Engineer: The target is a YciI family protein from Cellvibrionales.

Target sequence: MHYALLIYQAEGLWEALSAAEQEALLGKHGALQEHTKQQGTFGAAVKLTPSATAITVNKEGGKVTVTDGPFSETKEVLAGFYVFQCDTLEQAIDYAERIPHIQAGKVEIRPIAFSDSRALLV

Starting minibinder: MKTALQRAVEYMREKAEEKGVEFDVFEFAEMFLRLARENPEADDEGIFEMAKEEGLREMDERLQ

Analyst: All structures and binding outcomes here are computed predictions, not measurements.

Engineer: Is the target predicted to be bound less tightly after Q6E+E27D?

Analyst: No, more tightly, so this becomes the current lead. On the binder's first helix, Glu6 keeps the glutamine's packing against target Gly12, Glu15 and Ala16, despite sharing Glu15's charge. On the second, the shorter Asp27 begins to graze target Gln103. Neither edit can be credited alone.

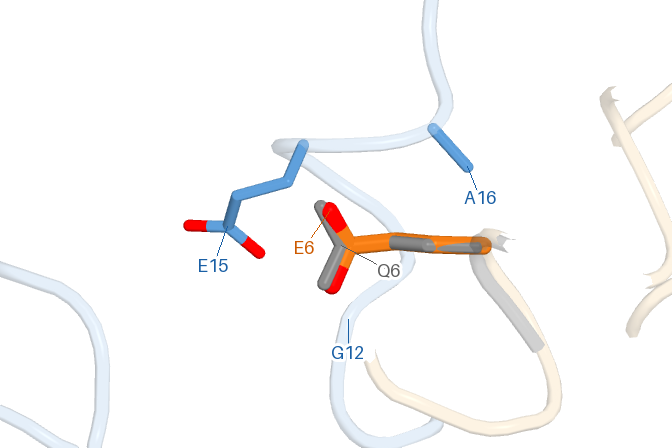
Q6E beside target Gly12, Glu15 and Ala16, with the old side chain gray, the new one orange and target residues blue. Dashes in these pictures mark polar contacts in a single prediction; the description keeps to bonds found in a majority of the models.

Engineer: Does T3S+V9A+R13K give the target a stronger predicted partner than the current lead?

Analyst: No, a far weaker one. Binder Lys13 keeps the arginine's hydrogen bond to target Ala16's backbone but loses the salt bridge to Glu21. The smaller binder Ala9 hardly reaches Ala16, and Ser3 loses target Gly12. These losses probably add up.

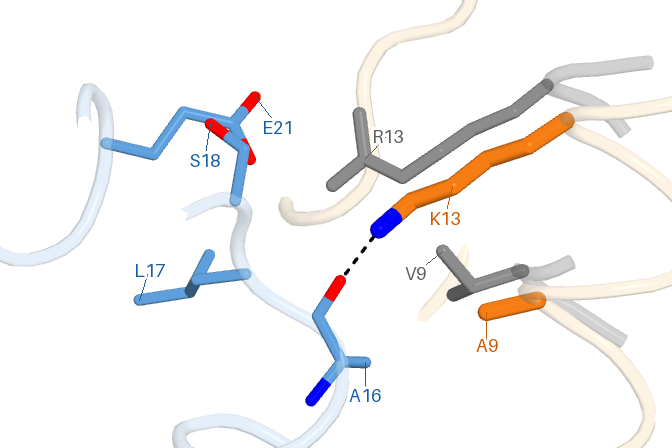
R13K and V9A with target Ala16, Leu17 and Glu21.

Engineer: Is L5E+E6Q+F26Y bad news for predicted binding?

Analyst: Yes, very bad, with no reliable binding arrangement. Binder Leu5 and Phe26 both rest on target Leu13 in the current lead, so adding a charge and a hydroxyl may spoil a hydrophobic patch. Gln6 simply restores the starting residue.

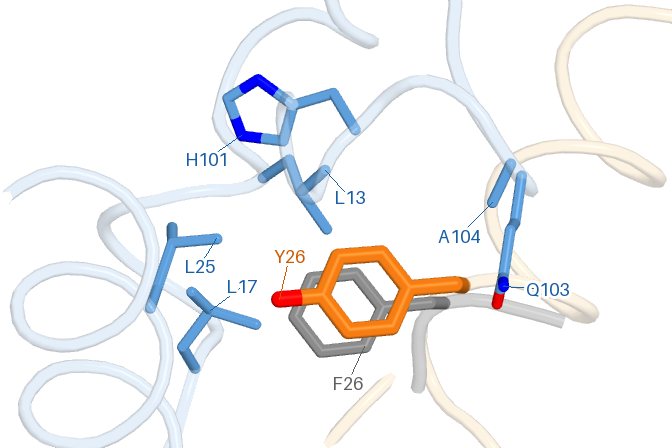
F26Y with target Leu13, Leu17 and His101.

Engineer: Is binding expected to loosen after E30G+M59V?

Analyst: No, it stays about equally tight. Binder Gly30 only skims target Gln103, where the glutamate packed, suggesting that side chain is dispensable. Position 59, on the third helix, has no lasting target contact either way.

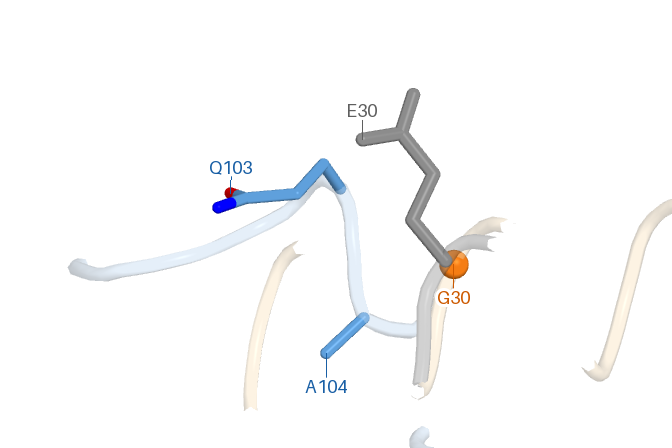
E30G with target Gln103 and Ala104.

Engineer: Does E30T alone make a stronger predicted partner?

Analyst: No, a weaker one. Binder Thr30 gains a hydrogen bond to target Gln103's backbone, but binder Phe26 trades target His101 for Leu25. Threonine branches close to the backbone, which often suits helices poorly and may shift this one.

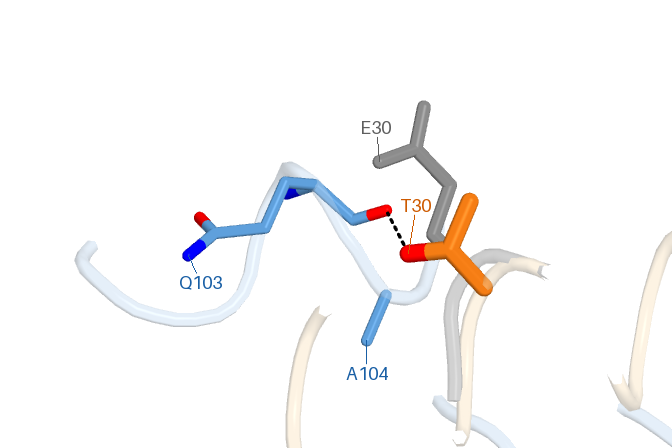
E30T with target Gln103 and Ala104.

Engineer: Is T3V+V25A+E30S bad news in the predictions?

Analyst: Yes, very bad; the binder has no dependable placement. The edits replace the binder side chains that meet target Glu11 and Gly12, Leu17, and Gln103, respectively. Shrinking Val25 may uncover hydrophobic Leu17, but the causes can't be separated.

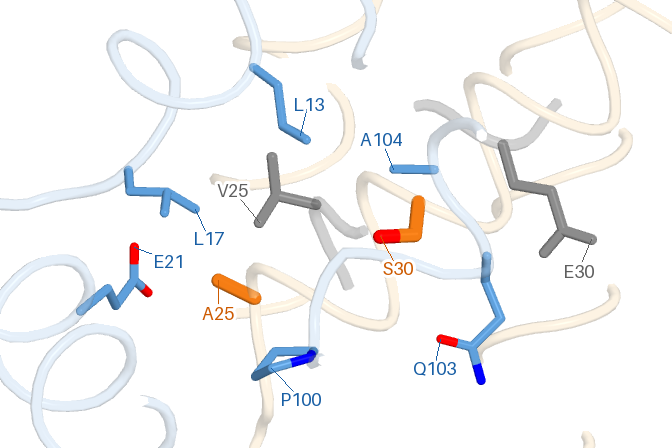
E30S and V25A with target Leu17 and Gln103.

Engineer: Is the modelled grip looser after V9I+A29T?

Analyst: Yes, looser. Binder Ile9 still meets target Ala16, and Thr29 packs more fully on target Leu13 and Ala104. However, binder Thr3 loses target Gly12, and Glu6 loses Glu15 and Ala16. The added bulk may push the first helix away.

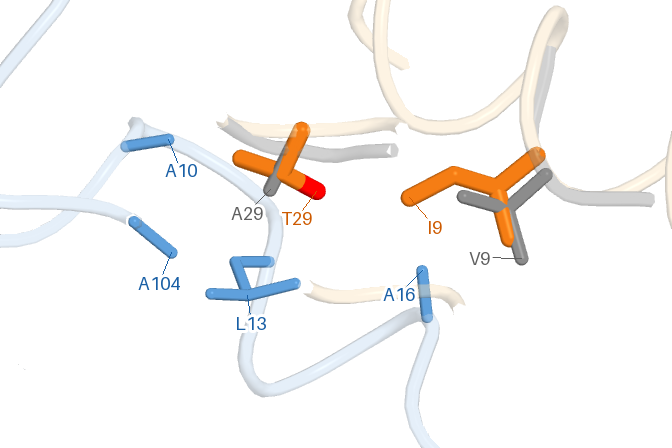
A29T and V9I with target Ala10, Leu13, Ala16 and Ala104.

Engineer: Does M12I give the target a stronger predicted partner?

Analyst: Yes, a stronger one, and it becomes the current lead. Neither side chain at this first-helix position steadily touches the target, but binder Ala29 now settles against target Ala104. The benefit is presumably indirect, perhaps through how the binder's helices pack together.

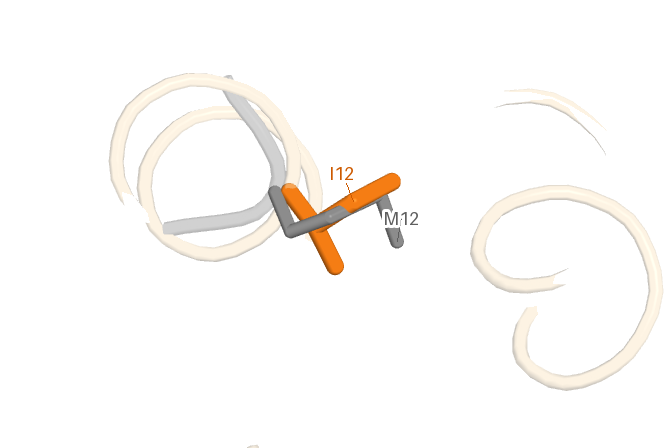
M12I, with no target residue close enough to draw.

Engineer: Is M1S bad news for computed binding?

Analyst: No, neither good nor bad. The binder's first residue, in a loop, makes no steady target contact in either form. The current lead stays.

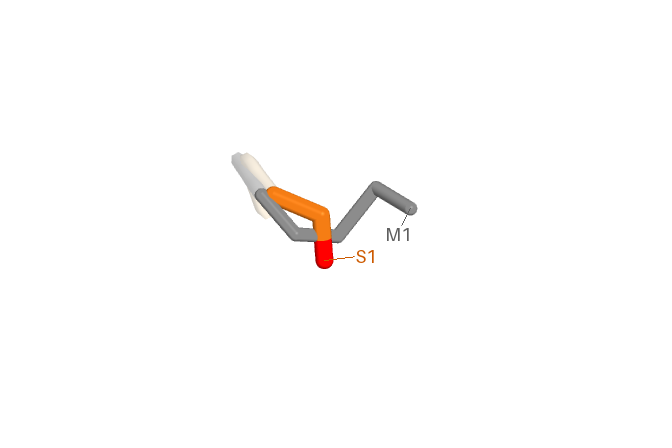
M1S, with no target residue near enough to show.

Engineer: Is the target predicted to be held less tightly after E30A?

Analyst: No, about equally tightly. Binder Ala30 still packs on target Gln103. As the glycine step suggests, this position seems to need neither length nor charge.

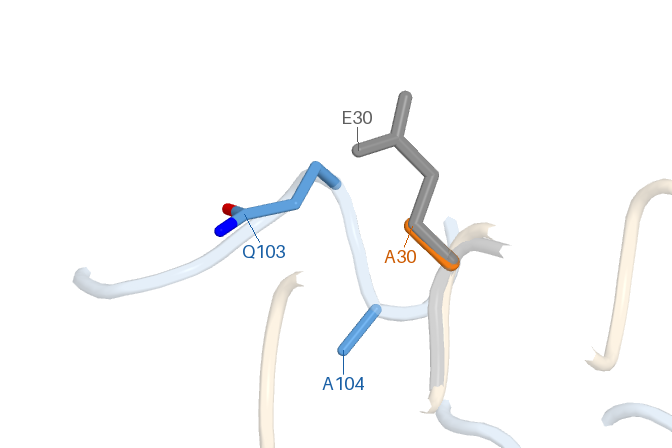
E30A with target Gln103 and Ala104.

Engineer: Does A29W make a stronger predicted partner?

Analyst: No, a far weaker one, without a credible bound position. Binder Ala29 lies against target Ala104, where the second helix probably comes too close to accommodate tryptophan's double ring.

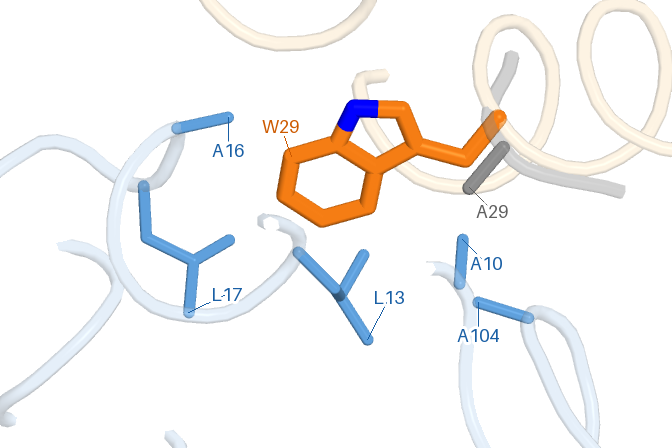
A29W with target Ala10, Leu13 and Ala104.

Engineer: Is F26Q bad news for modelled binding?

Analyst: Yes, very bad. Binder Phe26 spans target Leu13, Leu17, His101 and Ala104, whereas polar glutamine only brushes Leu25, Pro100, Gln103 and Ala104. Binder Asp27 also loses its hydrogen bond to target Gln103, while Ala29 and Leu33 come off Ala104. The ring appears to anchor the second helix.

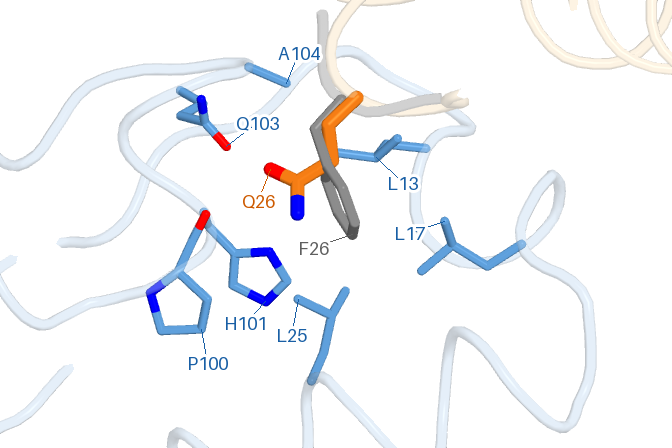
F26Q with target Leu13, Leu17, His101 and Ala104.

Engineer: Is binding expected to loosen after V25L+D27A+E30S?

Analyst: Yes, greatly, and no trustworthy complex emerges. Binder Ala27 cannot make the aspartate's hydrogen bond to target Gln103, and leucine may crowd target Leu17, where Val25 fits. Ser30 appears in both steps that alter Val25, so it remains a suspect too.

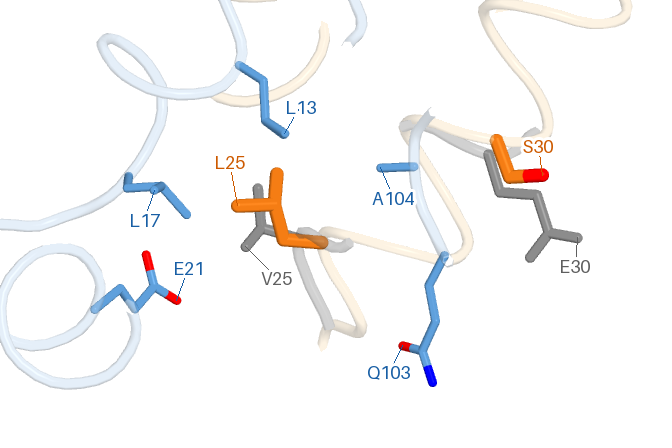
V25L and E30S with target Leu17 and Gln103.

Engineer: Does M1S+I47L+R62Q give a stronger predicted partner?

Analyst: Yes, a stronger one, and all three edits enter the current lead. On the binder's third helix, Leu47 packs on target Lys75, which isoleucine doesn't steadily reach; lysine's long carbon chain suits a hydrophobic neighbor. M1S alone is about neutral and position 62 makes no steady contact, so Leu47 is the likeliest cause, though it isn't isolated.

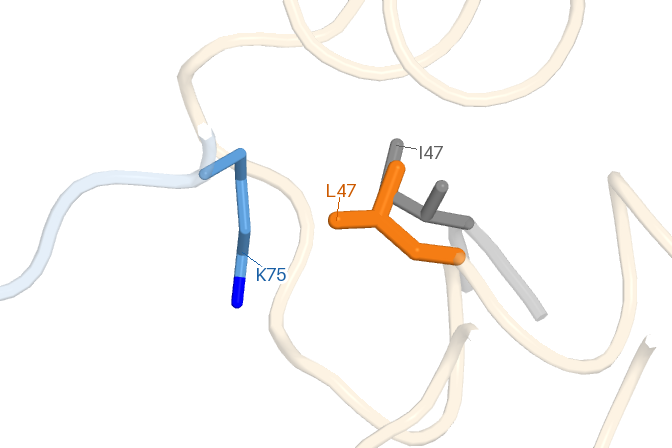
I47L with target Lys75.

Engineer: Is E6R+F26L bad news for predicted binding?

Analyst: Yes, it's bad news. Binder Arg6 removes the like-charge pairing with target Glu15 but loses Gly12. Binder Leu26 keeps target Leu13 and picks up Gln103, yet gives up Leu17, His101 and Ala104, while binder Ala29 also leaves Ala104. Leucine probably covers too little of the ring's site, though Arg6 may contribute.

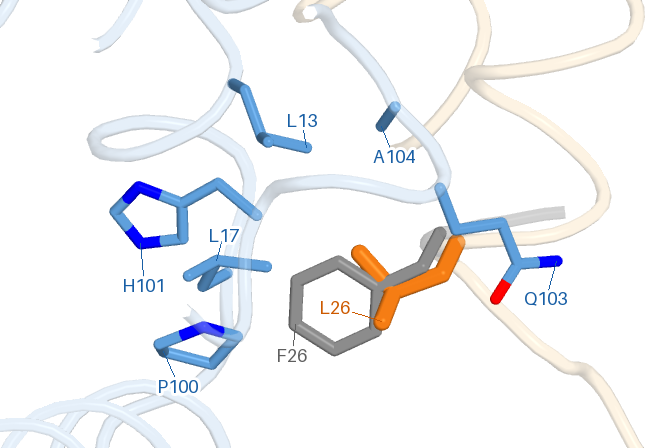
F26L with target Leu13, Leu17, His101 and Gln103.

Engineer: Is the computed grip looser after Y11E+E58R?

Analyst: No, about the same. These positions, on the binder's first and third helices, have no steady target contact before or after, which may be why the charge changes pass unnoticed. Neither is kept.

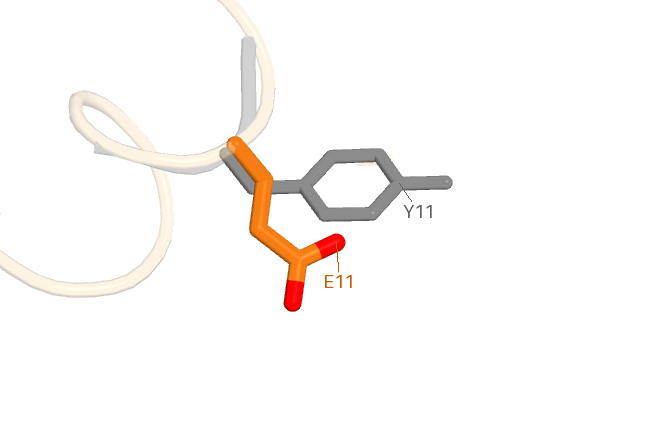
Y11E, with no target residue close enough to draw.

Engineer: Does E14A make a stronger predicted partner?

Analyst: No, an equivalent one. Although next to binder Arg13, position 14 doesn't consistently touch the target as glutamate or alanine. The current lead stays.

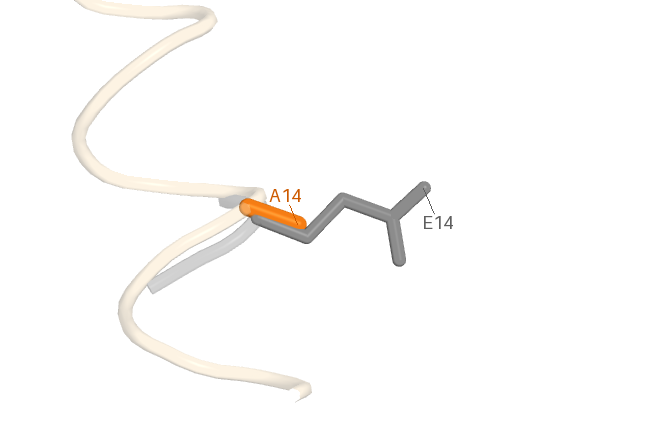
E14A, with no target residue near enough to show.

Engineer: Which design is best overall?

Analyst: The one carrying M1S+Q6E+M12I+E27D+I47L+R62Q. It is predicted to bind far better than the start, with a confidently modelled interface.

Final sequence: SKTALERAVEYIREKAEEKGVEFDVFDFAEMFLRLARENPEADDEGLFEMAKEEGLREMDEQLQ

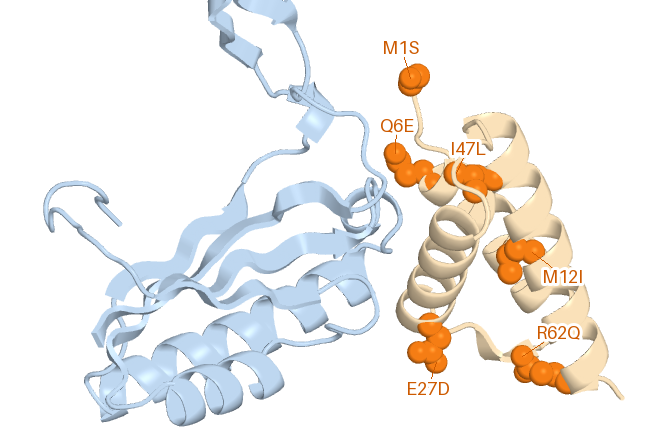
The final complex, with the target pale blue, the binder pale orange and side chains that differ from the start as orange spheres.

Engineer: What does this target want from a binder?

Analyst: The predictions favor a hydrophobic center, with binder Phe26 across target Leu13, Leu17, His101 and Ala104, flanked by binder Leu5 on Ala10 and Leu13, Val25 on Leu17 and Val9 on Ala16. Binder position 29 should stay small against target Ala104.

Around that center, they favor binder Arg13 bonding to target Ala16's backbone and Glu21, Asp27 hydrogen-bonding to Gln103, and Thr3 and Glu6 beside Gly12. Target Lys75 takes nonpolar packing from binder Leu33, Ala36 and Leu47, plus a salt bridge from Asp44. Many of these preferences rest on combined edits or contacts alone. Behind the interface, binder position 12 does better with isoleucine than methionine.

The predictions argue against replacing binder Phe26, especially with glutamine, adding bulk at 29, or putting threonine at 30, where alanine is tolerated. Resizing Val9 or Val25 and charging position 5 also look risky, though those edits appear only in combinations.